# A nanobody against an NFACT RNA-binding domain, mutation by mutation

Let us begin with the surface that the nanobody covered. On the target, an NFACT RNA-binding domain-containing protein from a viral metagenome, this was mostly strands and loops. The strands supplied Trp39, His41, Val91 and Ile109, one loop ran from Asp43 to His49, and others carried Gln85 and Arg106. Every structure and binding outcome here was computed, and none was measured.

The target sequence: MKTTSVYIECIKTTIEYHIGGNAAENFDLIDNAEPNDIWFHVDGLPSAHIVASIPESMRLDKKQWLKIAKQGSVLCKQHSKYASQKNLPIVFTEIKNVEKTDVIGRVNITNQRTVYI

The starting nanobody: QVQLVESGGGLVQAGGSLRLSCAASGRTSSISNMGWFRRAPGKEREFVATILLSTDRTFYTDSVKGRFTISRDHAKNTVSLQMNSLRPEDTAVYYCAANVGVYSSDINDLYGYWGQGTRVTVSA

Numbering is sequential along each chain and follows no antibody scheme. At the start, CDR1 touched the target's Gly44, CDR2 touched its Pro89, and CDR3 made most of the contacts. Each step was a variant of the running best and was ranked against it.

## Step 1: Y103Q

Should Y103Q be made, the prediction ran, recognition of the target would deteriorate. In CDR3, Tyr103 had rested against the target's Trp39, His41, Val91 and Ile109, hydrogen-bonded to Asp43 and paired backbones with Val107. Glutamine kept much of this and added hydrogen bonds to His41 and Gly44, but lost Val91 and Ile109. Extra polar bonds apparently could not replace the ring's hydrophobic packing.

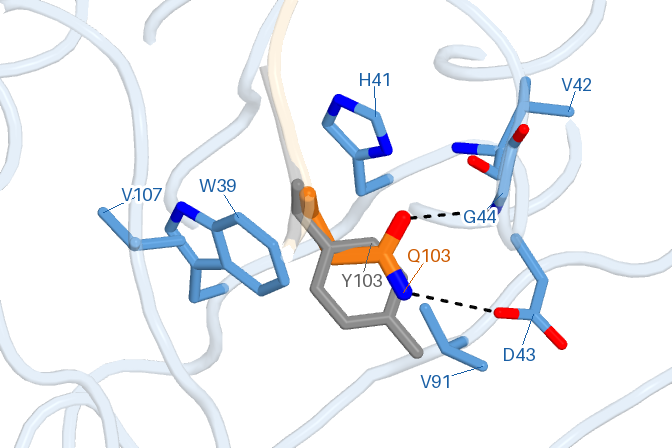
Y103Q, with the old side chain gray, the new one orange and target residues blue, including Trp39, His41 and Asp43. Throughout, dashed lines are the polar contacts of just the one model drawn; the text follows the consensus of the predictions, so the two can differ.

## Step 2: Y103T

Here was the call for Y103T: predicted binding was down, and by a long way. The nanobody could not be placed reliably, so we have no new contacts to inspect. Threonine was probably too short to fill the space that tyrosine had occupied.

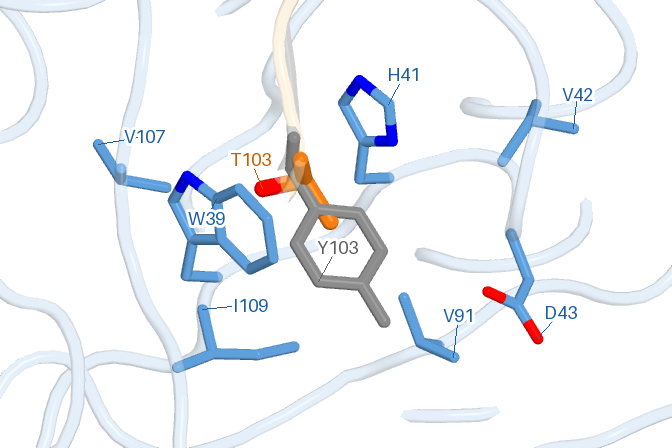
Y103T among target residues Trp39, His41, Val91 and Ile109.

## Step 3: N33S

It seemed that N33S left predicted affinity higher. In CDR1, Asn33 had simply leaned on the target's Gly44, whereas serine also hydrogen-bonded to its backbone. Elsewhere, the binder's Ser104 paired backbones with target Ser47, and the binder's Ser54 and Phe59 reached target Tyr116 and Gln85. A smaller residue may have let the surfaces settle closer. This became the running best.

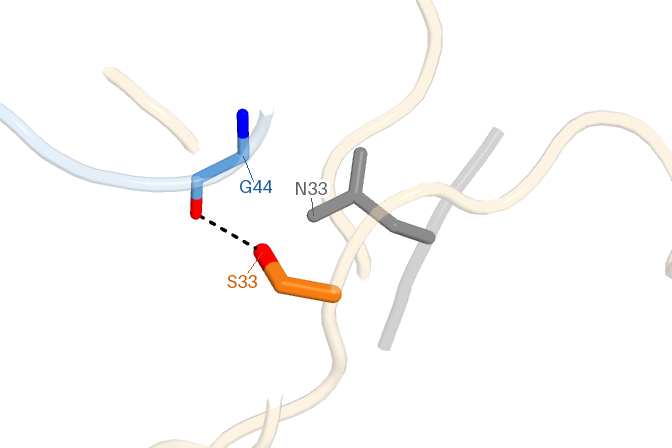
N33S beside target Gly44.

## Step 4: S104D+S105Q+I107E

If S104D+S105Q+I107E went ahead, the running best was expected to remain the better binder. These CDR3 positions kept their contacts, while Gln105 added packing against target Ser47 and Ala48, and Glu107 formed a salt bridge with target Lys81. Only the contact between binder Ser54 and target Tyr116 disappeared, so the contacts offered little explanation.

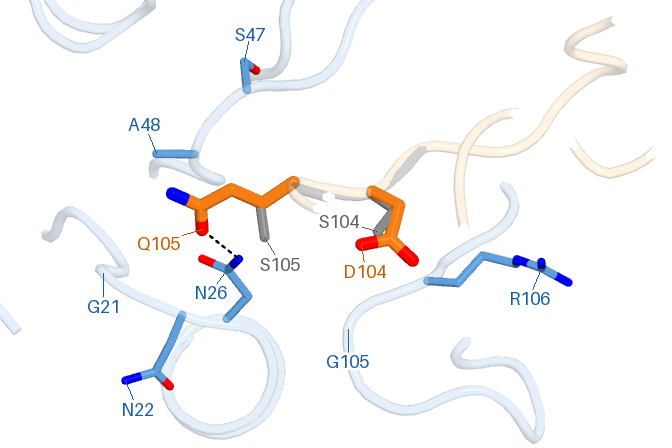
S104D+S105Q with target Asn26, Ser47, Ala48 and Arg106.

## Step 5: S32Y+V102L+D106S

As a variant of the running best, S32Y+V102L+D106S was a weaker predicted binder. Tyr32 in CDR1 retained the hydrogen bond to target Asp43, Leu102 in CDR3 added target Asn108, and Ser106 stayed peripheral. Despite other gains, the binder's Ser33 and Leu52 both let go of target Gly44. Perhaps the bulky tyrosine displaced them, but it was never tried alone.

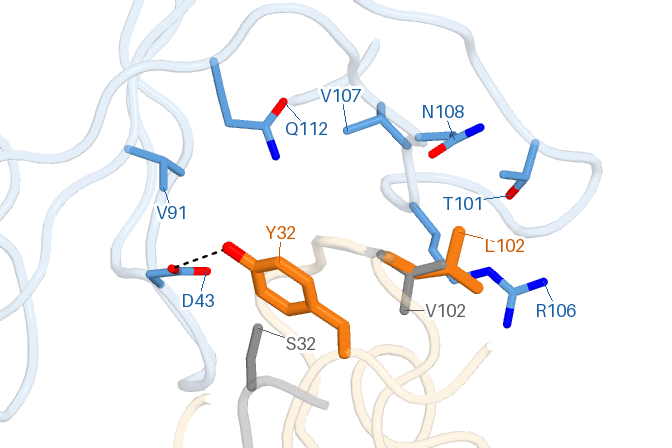
S32Y+V102L with target Asp43, Arg106 and Asn108.

## Step 6: R57I

Should R57I be made, recognition was predicted to improve. Arg57 in CDR2 had only grazed the target's Gln85. Isoleucine settled against both Gln85 and Leu88, although binder Ser54 lost target Tyr116. A compact hydrophobic side chain plausibly suited that leucine better than a long, charged one, and R57I was carried forward.

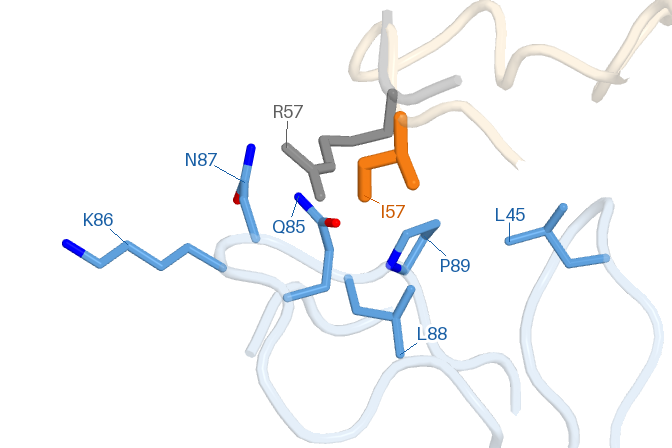
R57I near target Gln85, Leu88 and Pro89.

## Step 7: I57L

The call for I57L was that computed binding stayed about flat. Leucine met the same target residues, Gln85 and Leu88, suggesting that the branching of the side chain mattered little. The binder kept Ile57.

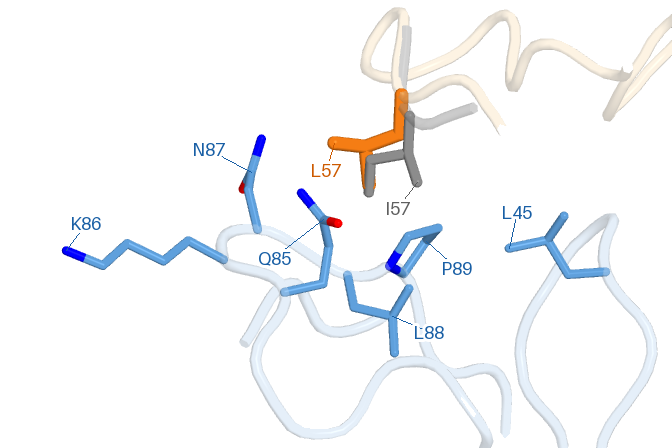
I57L beside target Gln85 and Leu88.

## Step 8: S105H

S105H seemed to leave modelled affinity roughly where it was. In CDR3, serine's hydrogen bond to target Asn26 gave way to histidine packing against Asn22 and Ala23. The trade was apparently even, and Ser105 stayed.

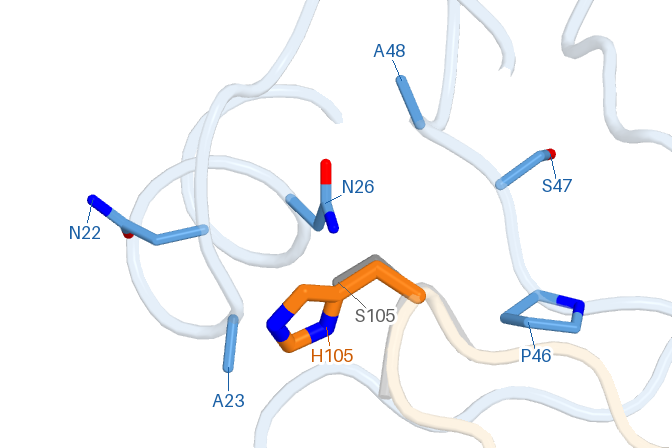
S105H with target Asn22, Ala23 and Asn26.

## Step 9: D109E

If D109E went ahead, the running best was expected to be matched as a binder. This CDR3 residue still touched target Val103 and kept its backbone hydrogen bond to target Arg106. The longer glutamate added a salt bridge with that arginine, but such pairs often barely repay the cost of shedding water. It was not adopted.

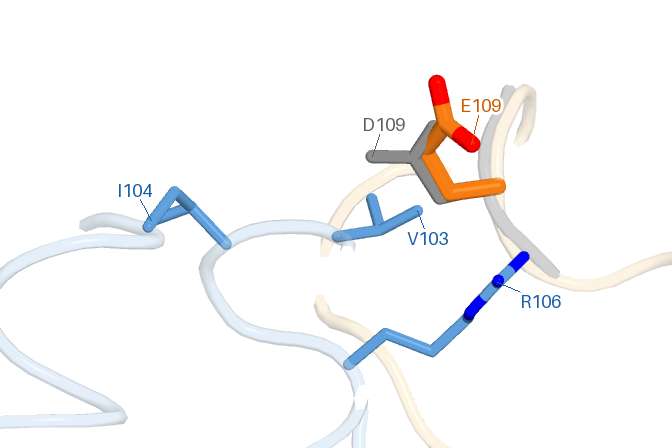
D109E with target Val103, Ile104 and Arg106.

## Step 10: S33R+F59L+S104N

As a variant, S33R+F59L+S104N was computed to bind more weakly. The binder's Arg33 exchanged the hydrogen bond to target Gly44 for a salt bridge with Asp43. Leu59 in CDR2 moved from target Tyr82 to Leu45 and Pro89, and Asn104 in CDR3 lost the backbone pairing with target Ser47. The whole nanobody shifted, and we cannot blame any single mutation.

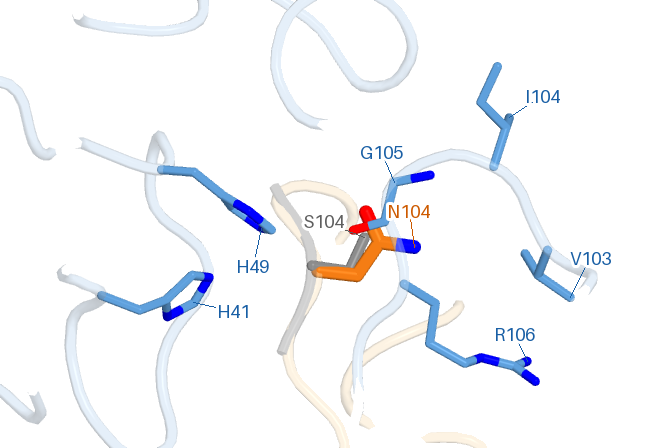
S104N with target His41, Gly105 and Arg106.

## Step 11: D106N

Should D106N be made, predicted recognition would continue essentially unaltered. Aspartate and asparagine at this CDR3 position both just brushed target Pro46, so the charge seemed dispensable. The running best stood.

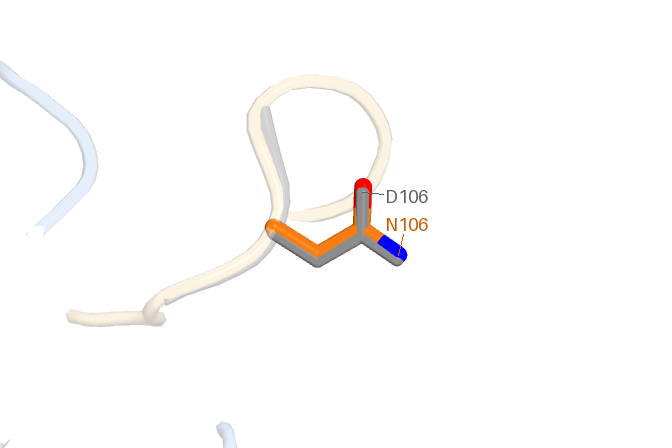
D106N, with no target residue near enough to draw.

## Step 12: D106S

For D106S, the call was that predicted binding was flat. Serine also hardly reached target Pro46, which fitted a position at the margin of the interface. It was not kept.

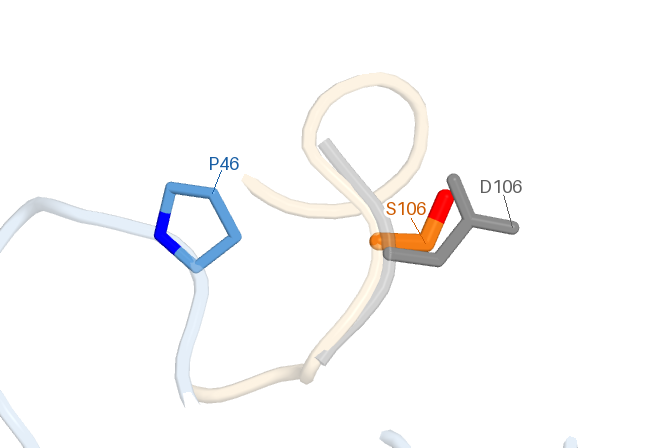
D106S near target Pro46.

## Step 13: V102Q+S104Q+S105Y

It appeared that V102Q+S104Q+S105Y left computed affinity lower. The three larger CDR3 residues made new hydrogen bonds to the target's Asn108, Ile104 and Gly21, respectively. But position 105 lost target Asn26, binder Ser32 lost its bond to target Asp43, and binder Leu110 came away from target Pro46. The combined bulk may have disturbed the existing fit.

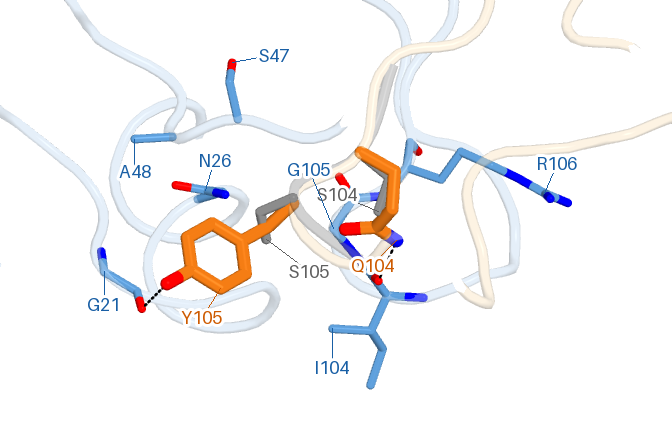
S104Q+S105Y with target Gly21, Asn26, Ile104 and Arg106.

## Step 14: L52V+V102L+D106N

If L52V+V102L+D106N went ahead, the running best was predicted to be outperformed. In CDR2, Leu52 had touched target Gly44, Leu45 and Pro89, and valine retained only Leu45. In CDR3, Leu102 lay against target Arg106 as valine had, and Asn106 remained marginal. These contacts did not explain the gain. D106N alone had been neutral, hinting at the other two mutations or the combination. All three were carried forward.

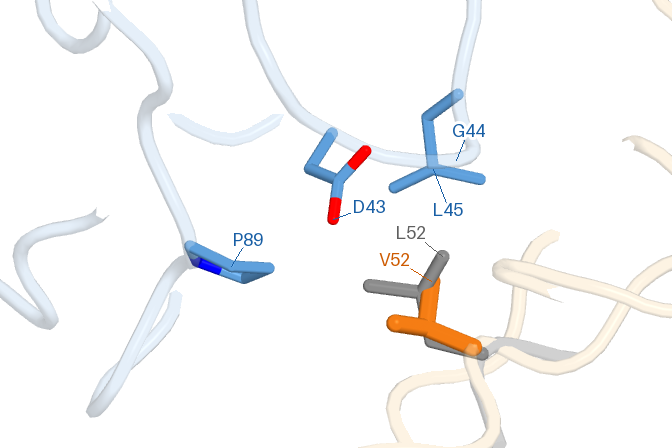
L52V with target Gly44, Leu45 and Pro89.

## Step 15: D109E

As a variant of the new running best, D109E was modelled as an equally effective binder. Glutamate preserved the contacts with target Val103 and Arg106, this time without a salt bridge. The extra length again seemed to offer nothing, and Asp109 stayed.

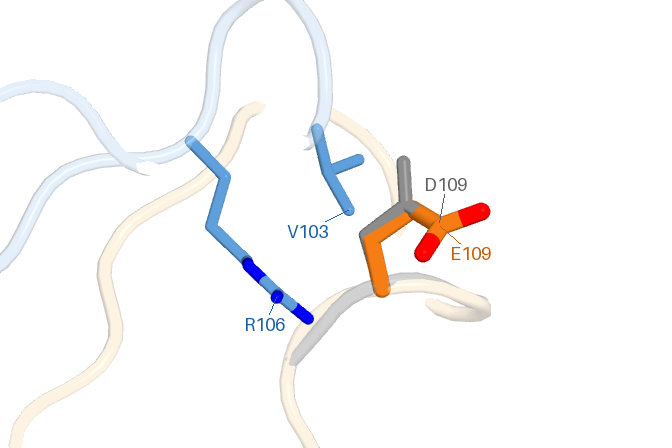
D109E beside target Val103 and Arg106.

## Step 16: I57V

Should I57V be made, recognition was expected to continue much as before. Valine held target Gln85 but no longer reached Leu88. That tempers our reading of R57I: a compact, uncharged side chain may have mattered more than the leucine contact itself. Ile57 remained.

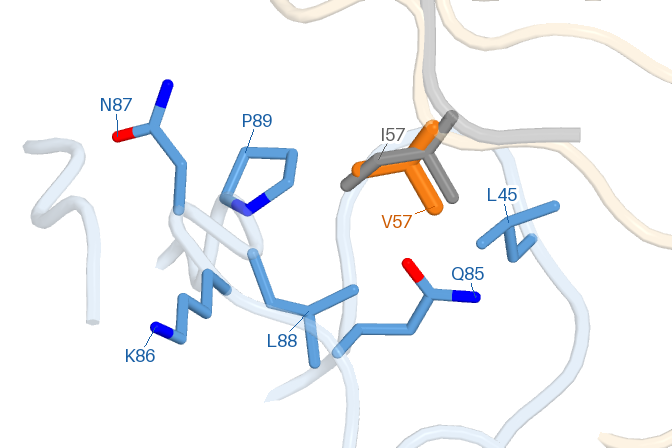
I57V near target Gln85 and Leu88.

## Step 17: V52W+G101W+Y103F

Here was the call for V52W+G101W+Y103F: predicted binding was sharply down. The binder's Phe103 kept the ring packing but, lacking a hydroxyl, lost the hydrogen bond to target Asp43. Its Trp52 left target Leu45 for Asp43, Gly44 and Pro89. Its Trp101, replacing a glycine that had made little contact, reached target Asn108 and Gln112. The missing hydroxyl, the added bulk or the loss of glycine's flexibility could each have contributed.

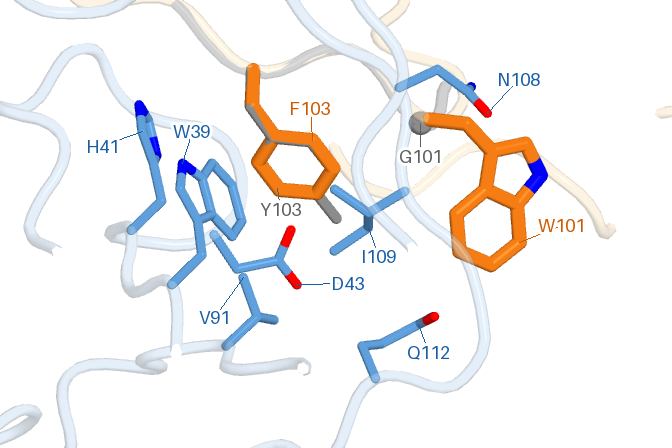
G101W+Y103F with target Trp39, Asp43, Asn108 and Gln112.

## Step 18: T50H

It seemed that T50H left predicted affinity lower. Thr50 in CDR2 had scarcely met target Leu45. Histidine hydrogen-bonded to the backbone of target Gly44, but the binder's Phe59 lost its packing against target Lys81 and Tyr82. The new bond probably did not cover that loss, and Thr50 stayed.

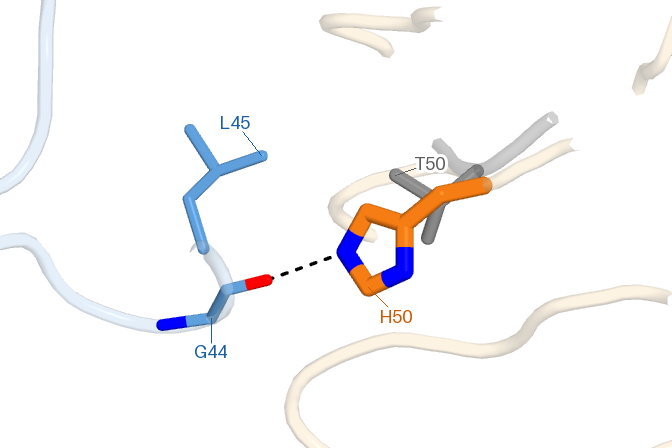
T50H beside target Gly44 and Leu45.

## N33S+L52V+R57I+V102L+D106N

The best design of the series carried these five mutations, and its predicted binding ranked far above that of the start.

Its sequence: QVQLVESGGGLVQAGGSLRLSCAASGRTSSISSMGWFRRAPGKEREFVATIVLSTDITFYTDSVKGRFTISRDHAKNTVSLQMNSLRPEDTAVYYCAANVGLYSSNINDLYGYWGQGTRVTVSA

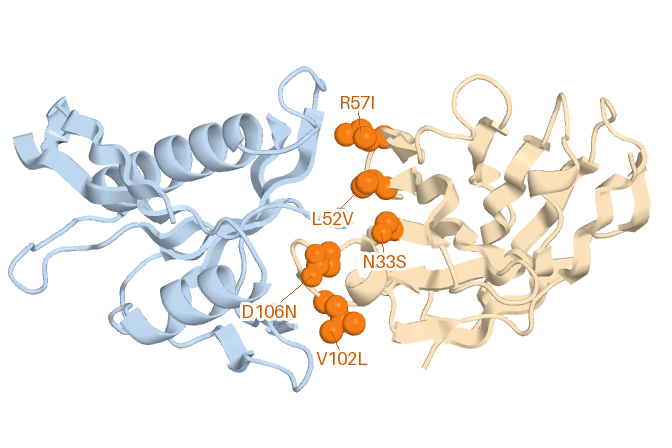
The whole final complex, with the target pale blue, the binder pale orange and the side chains that differ from the start as orange spheres.

So what did this target want from a binder? The predictions favored a CDR3 anchored by Tyr103, with its ring against the target's Trp39, His41, Val91 and Ile109 and a hydrogen bond to Asp43. Around it, the binder's small Ser104 made backbone bonds, its hydrophobic Leu102 lay on target Arg106, and its Ile107 and Leu110 covered the target's Leu45 and Pro46.

Beyond CDR3, they favored a small serine at 33 facing target Gly44, and an aliphatic residue at 57 beside target Gln85, whether isoleucine, leucine or valine. The best design also placed Val52 on target Leu45 and Phe59 on target Lys81 and Tyr82, though neither was tested alone. Binder positions 105, 106 and 109 tolerated the single mutations tried.

The predictions went against replacing Tyr103 with smaller polar residues, against histidine at 50, and against combinations that put bulky side chains near the target's Asp43 and Gly44 or enlarged binder position 104. Several of those variants gained hydrogen bonds or salt bridges and still ranked lower, so the predictions favored preserving the existing fit over adding polar contacts.